Student: How can a binder cover exposed leucine and tryptophan side chains while accommodating the lysines and arginines around them? That is the problem at this site on a TF-B3 domain-containing protein from Stephania.

The target sequence is: MAETNYQGLLGEPDMPNRMRRAIDKLAINDENPTWVGSKKVLGNDSKVRLGRLVLPGESKLDELLRAEEKGRSVYTKMVDGDGEVWELDFNYWPSLKRYVFKREWAKILKKFGVETGWIVQIWCFRSTQNKPCFGVNVVNPLVNQNF

The starting minibinder, of 94 residues, is: SNRPTMSQMKERVRSAMAKLEELIPQSSPELAAMLSEVYSMLRAFLESLQAMEAAGAGENDYSDEDYEPYMYVMGRFQELEAEARAEIRRKRQQ

Predicted starting complex, target first:
Amino acid sequence: MAETNYQGLLGEPDMPNRMRRAIDKLAINDENPTWVGSKKVLGNDSKVRLGRLVLPGESKLDELLRAEEKGRSVYTKMVDGDGEVWELDFNYWPSLKRYVFKREWAKILKKFGVETGWIVQIWCFRSTQNKPCFGVNVVNPLVNQNF
Amino acid sequence: SNRPTMSQMKERVRSAMAKLEELIPQSSPELAAMLSEVYSMLRAFLESLQAMEAAGAGENDYSDEDYEPYMYVMGRFQELEAEARAEIRRKRQQ
Repeated sequence: MAETNYQGLLGEPDMPNRMRRAIDKLAINDENPTWVGSKKVLGNDSKVRLGRLVLPGESKLDELLRAEEKGRSVYTKMVDGDGEVWELDFNYWPSLKRYVFKREWAKILKKFGVETGWIVQIWCFRSTQNKPCFGVNVVNPLVNQNF
Repeated sequence: SNRPTMSQMKERVRSAMAKLEELIPQSSPELAAMLSEVYSMLRAFLESLQAMEAAGAGENDYSDEDYEPYMYVMGRFQELEAEARAEIRRKRQQ
């Protein structure tokens, strides 16, 4: 059965090749990135001045994080769909029980022109320094199909 | 300042939760899932405020770091409420 482009973008997609190659340079040897999930962008996620993306609460992150990393903030890195590497403040909001991407998320918004309705696709991998890092791909479900 | 008191935040969070309880059964599966995510965040936030009060916090004894999550979840609620009510109106016109 064929899925619609929108529904297909909510499940685990193939990682973009440029992202994979950039992650391979940063990751611990032999570690494949793990799919975390996707999120539909709402108005507050797309505002450059707010500069944050709040991750879903029922994500695999608690399964992927070490015990000492759970519920804590760390400066780390994220890789976009073009393979460009960005500085990330990987933060936690205890009151909402949610992880948050801050710092250079705003630059991804600007680079790709992310708007409400776009999909964010998120993977997690370990750096050579054994820190959690992320692959973050943004797609416009109305245009970013393979034509 | 013009920031709400903790009592006002609790009242507004409870009101939003009640509206979501009404809207979720009337919404498409995708939208209902998003509304349920916001409901979960609102419940967690309410519990956080109650914990702060139990620890002795006054009505204005909260930081910008406490307030930022409130503004996020209330903003998301307002956006999704508008979408849910629009979906219901469109269905009624069919």

Tutor: The binder meets that surface with helices 2 and 3. All structures and effects here are predictions from a model, not measurements, and real binding may differ. Each variant is compared with the parent sequence, meaning the best design so far.

Student: What happens with Y72D and L80F, both in helix 3?

Tutor: Binder Y72 hydrogen-bonds to target K39 and lies against N44, R52, V54 and W93, while L80 has no consistent contact. The pair is predicted to be strongly deleterious, and the binder can no longer be placed reliably. Losing the broad aromatic ring is a plausible cause, but the two replacements are not separated.

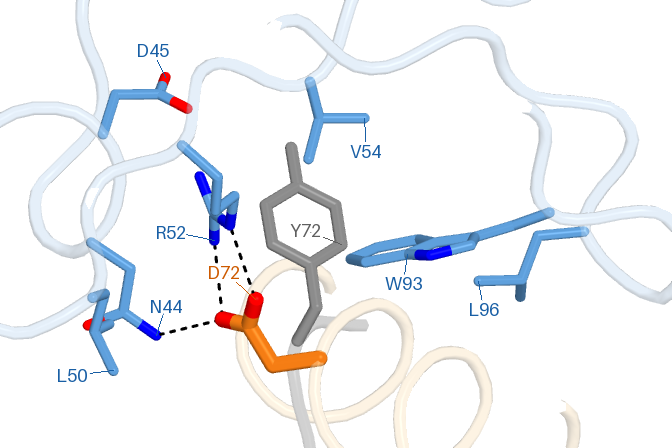
Binder Y72D near target R52, V54 and W93, with the old side chain gray, the new one orange and target residues blue. These views use one predicted model apiece and draw its polar contacts as dashes; only those that persist from model to model count as bonds in the text.

Student: And reversing a charge on that helix with E68R?

Tutor: Binder E68 forms a salt bridge with target K102 and rests on W93. Predicted binding is much weaker. Arginine only grazes W93, and the salt bridge is gone; a positive charge probably suits this basic patch poorly.

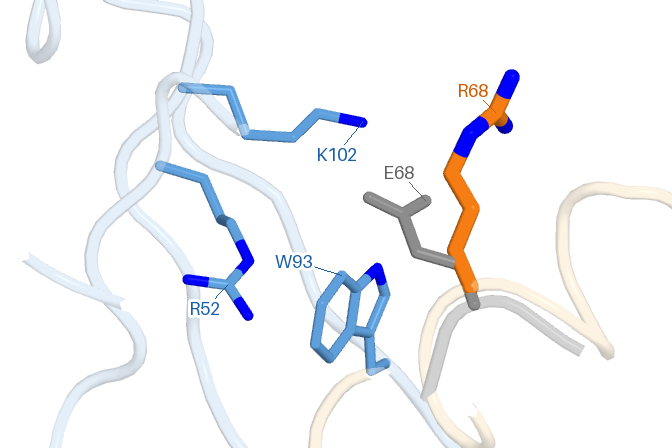
Binder E68R with target R52, W93 and K102.

Student: What about nearby M71T?

Tutor: Binder M71 only brushes target N44. The replacement is predicted to be neutral. Threonine has an equally faint contact with target R52, so neither side chain seems to contribute much. The parent sequence stays.

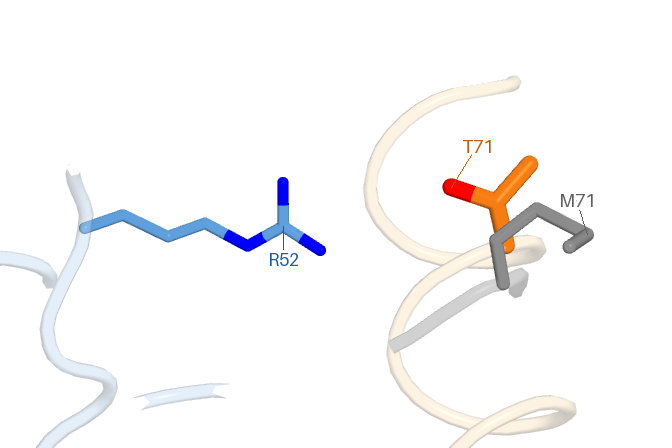
Binder M71T beside target R52.

Student: How does S48T, in helix 2, fare?

Tutor: Binder S48 sits against target S95. Expected affinity is about the same, and serine is retained. Threonine makes the same contact, suggesting room for its extra methyl group but little use for it.

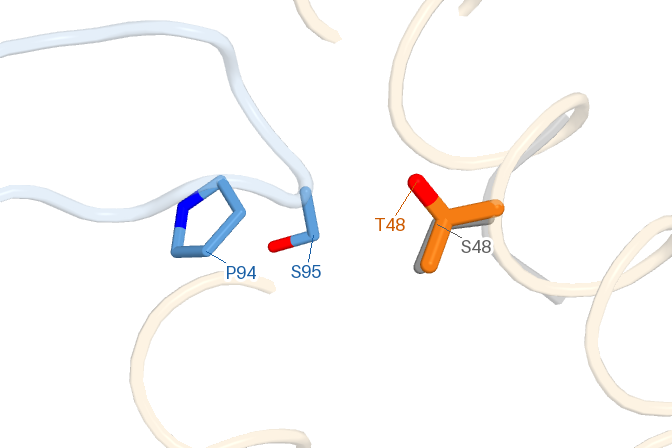
Binder S48T with target P94 and S95.

Student: What does Y72T do on its own?

Tutor: It removes the ring lying across target N44, R52, V54 and W93, and the hydrogen bond to K39. This variant is expected to be a far weaker binder. No dependable binding mode emerges, possibly because threonine is too short to span that surface.

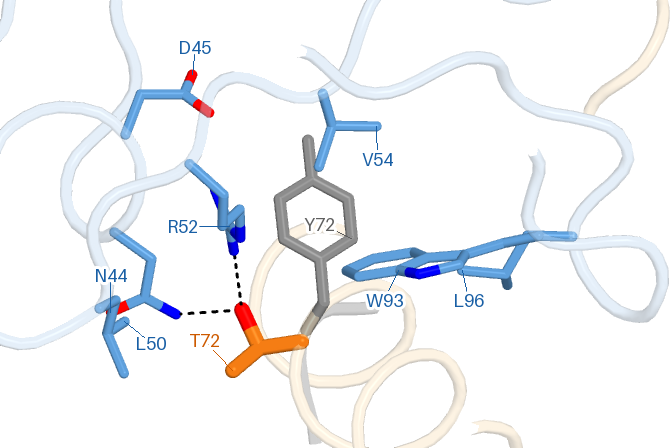
Binder Y72T with target N44, R52, V54 and W93.

Student: And M41Q, in helix 2?

Tutor: Binder M41 nestles against target L96 and R98. The variant is predicted to bind worse. Glutamine scarcely reaches either, and the binder shifts. Its E68 and Y72 gain contacts, but E37 loses a hydrogen bond to the target G57 backbone, and A44 leaves target L96 and K97. A polar amide probably covers the leucine less well than methionine does.

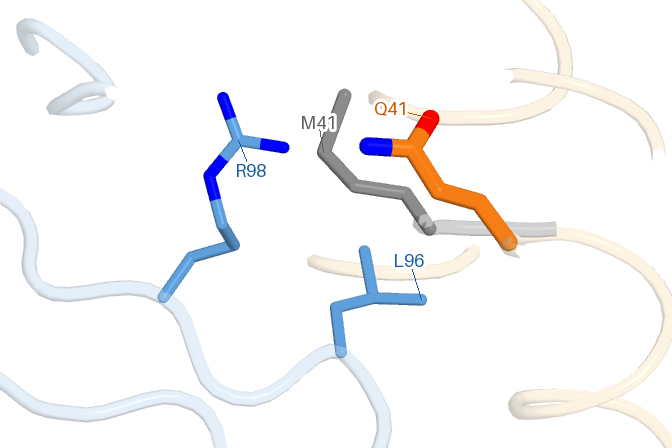
Binder M41Q with target L96 and R98.

Student: What comes of shortening a side chain with E83D?

Tutor: Binder E83, in helix 3, only skims target K40. Predicted binding is essentially unchanged, so E83 stays. Aspartate has no lasting contact, but there seems to be little to lose here.

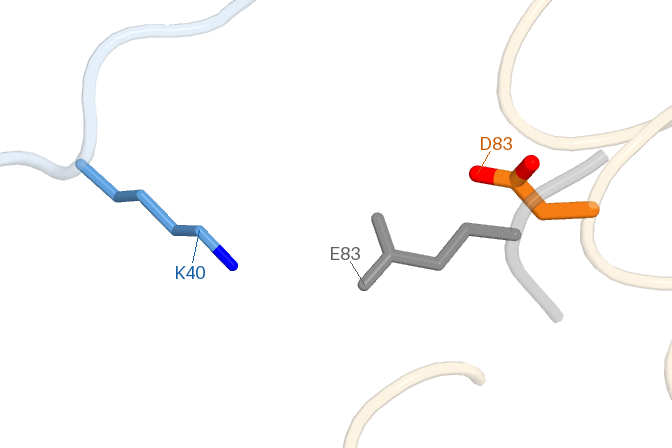
Binder E83D near target K40.

Student: Suppose P69F comes together with Y72S?

Tutor: Binder P69, in helix 3, leans on target W93 and L96, adjoining the patch that Y72 covers. The combination is expected to reduce affinity sharply. The complex is too uncertain to assign contacts. Shortening Y72 could suffice, as Y72T suggests, which leaves the phenylalanine's effect unknown.

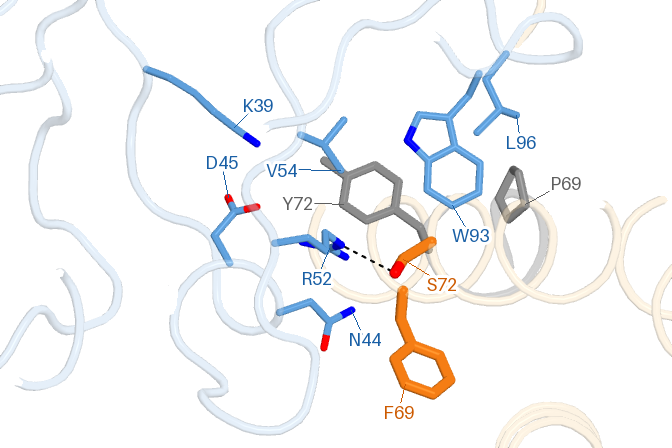
Binder P69F and Y72S with target R52, V54, W93 and L96.

Student: What about Y72E with E79L?

Tutor: Besides the tyrosine's contacts, this involves a hydrogen bond from binder E79, in helix 3, to the backbone of target G43. The pair is predicted to be neutral and is not carried forward. Binder E72 still reaches target V54 and W93, hydrogen-bonds to N44 and forms a salt bridge with R52, though it lies near negatively charged D45. Binder L79 hardly meets G43. Elsewhere, binder S40 bonds to target R98, and binder R76 pairs with D45. Glutamate's reach and these polar gains may offset the losses.

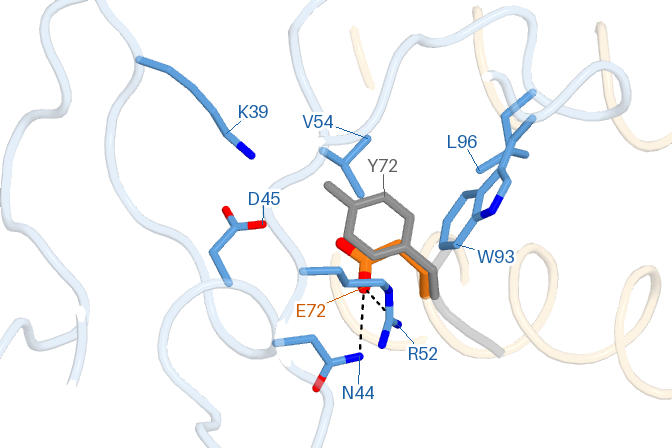
Binder Y72E with target N44, D45, R52, V54 and W93.

Student: And E37K together with R76Q?

Tutor: Binder E37, in helix 2, bonds to the target G57 backbone and forms a salt bridge with R98. Binder R76, in helix 3, lies on target L42. Predicted binding is weaker. Lysine trades both E37 interactions for a salt bridge with target E58, glutamine still touches L42, and binder A44 loses target L96 and K97. The contacts point toward disruption along helix 2, though neither replacement is isolated.

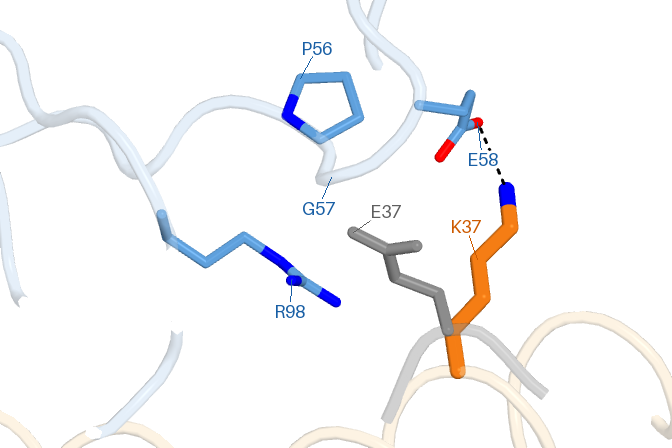
Binder E37K with target G57, E58 and R98.

Student: What if position 68 is made nonpolar with E68L?

Tutor: That replaces the glutamate touching target W93 and K102. It is predicted to be deleterious, though less severely than E68R. Leucine finds no stable partner. Removing the charge thus appears to cost less than reversing it, consistent with a preference for an acid.

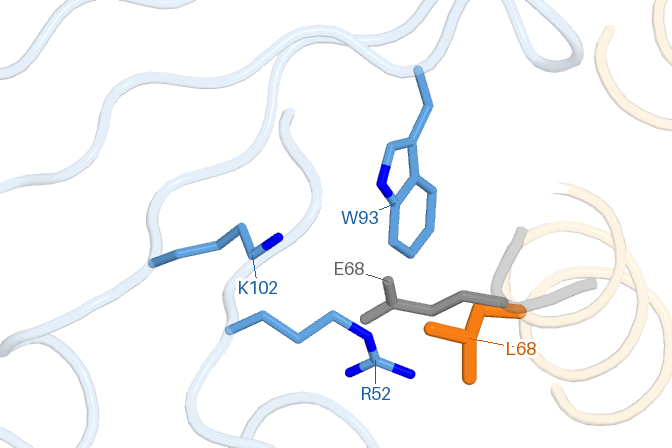
Binder E68L with target R52, W93 and K102.

Student: How do S36R and E79Y fare together?

Tutor: Binder S36, in helix 2, has no regular contact, while E79 bonds to the target G43 backbone. This variant is expected to be a stronger binder and becomes the parent sequence. Binder Y79 lies over target L42 and G43, whereas R36 merely brushes target M1. Binder M34 also meets L42, and salt bridges form from binder E30 to target K40 and from binder R76 to target D45. Covering the loop with a ring is a plausible explanation, but the credit belongs to the pair.

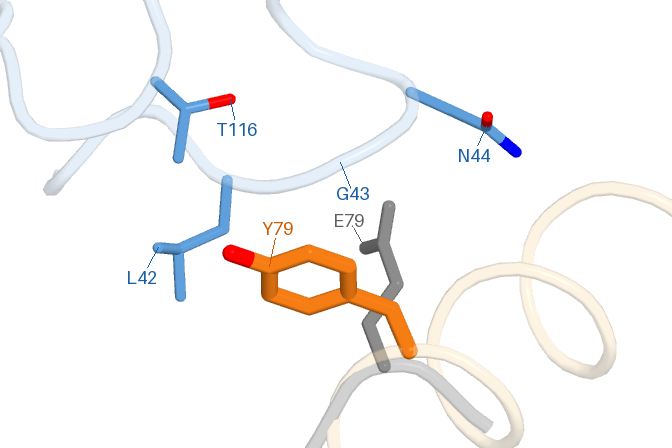
Binder E79Y with target L42, G43, N44 and T116.

Student: On that parent sequence, what do P69A and Y72E do?

Tutor: Binder P69 touches target W93 and L96, while Y72 bonds to target K39 and covers R52, V54 and W93. The variant is predicted to bind far worse. Alanine keeps proline's partners, and glutamate again reaches V54 and W93 and pairs with R52, close to the like charge of D45. The contacts do not readily explain the contrast with the earlier Y72E variant; the accompanying replacement and the parent sequence both differ.

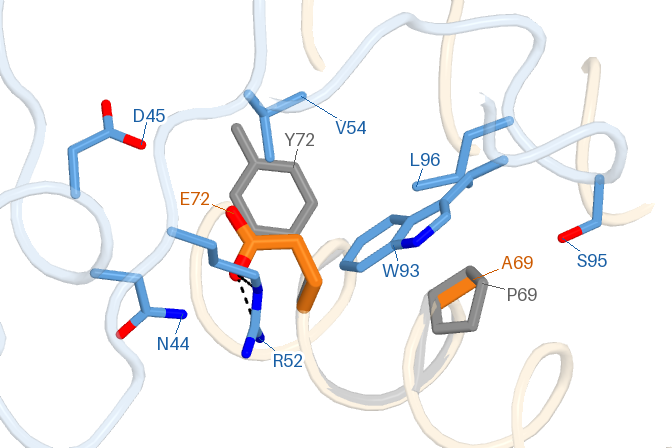
Binder P69A and Y72E with target D45, R52, W93 and L96.

Student: What about E37L with A44K, both in helix 2?

Tutor: Binder E37 holds target G57 and R98, and A44 fits against target L96 and K97. Predicted binding is much weaker, with no trustworthy arrangement of the two chains. Leucine cannot make glutamate's polar bonds, and lysine may add unwelcome bulk and charge beside K97. Either or both could be responsible.

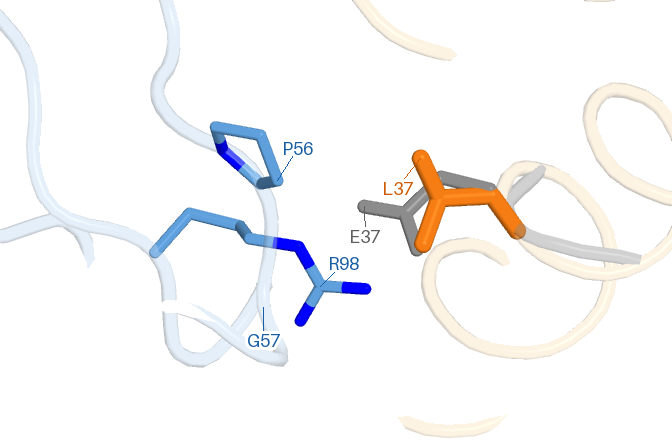
Binder E37L, with the variant laid onto the earlier design's pose, near target P56, G57 and R98.

Student: And R76Q alone?

Tutor: In this parent sequence, binder R76 rests on target L42, bonds to its backbone and pairs with D45, while lying near positively charged K39. The replacement is expected to enhance affinity and is kept. Glutamine hydrogen-bonds to the backbones of target L42 and N44. Binder M34 gains contact with target K40, and binder Y72 bonds to D45. A neutral amide probably satisfies the loop without repelling K39. This also casts suspicion on E37K in the earlier pair, although the parent sequence differs.

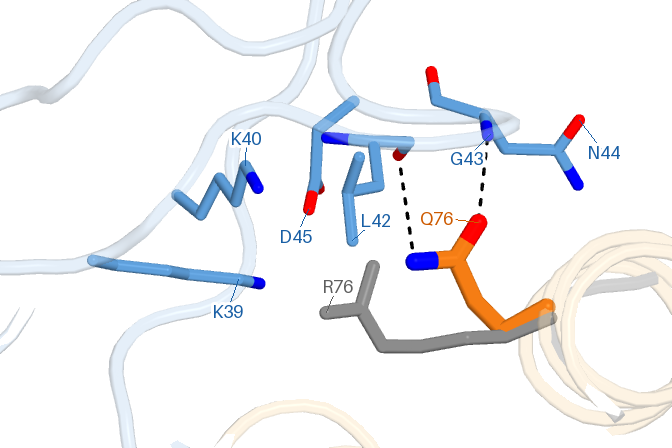
Binder R76Q with target K39, L42, N44 and D45.

Student: Which design is best overall?

Tutor: The one carrying S36R, R76Q and E79Y. It is predicted to bind far better than the starting design, with a confidently modelled interface.

Its sequence is: SNRPTMSQMKERVRSAMAKLEELIPQSSPELAAMLREVYSMLRAFLESLQAMEAAGAGENDYSDEDYEPYMYVMGQFQYLEAEARAEIRRKRQQ

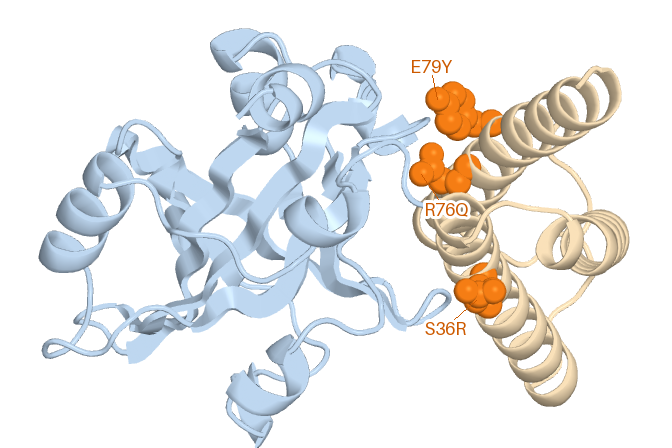
The final complex, with the target pale blue, the binder pale orange and side chains that differ from the start as orange spheres.

Student: So what does this target want from a binder?

Tutor: The predictions favor nonpolar cover for target W93 and L96, flanked by acids. On the binder, that means methionine at 41 and tyrosine at 72, with glutamates at 37 and 68 facing target R98 and K102, respectively. Binder A44, F45, P69 and V73 complete the cover, though none is varied alone. Along the target's L42 loop, the predictions favor a neutral hydrogen-bonding side chain at binder position 76 and, less certainly, an aromatic one at 79. Binder positions 48, 71 and 83 tolerate the replacements tried.

They disfavor short side chains at 72, where even glutamate is tolerated in only one of two settings. They also argue against a polar amide at 41 and against losing the acid at 68. On the evidence of paired replacements only, they discourage removing the acid at 37 or placing a long, positive side chain at 44.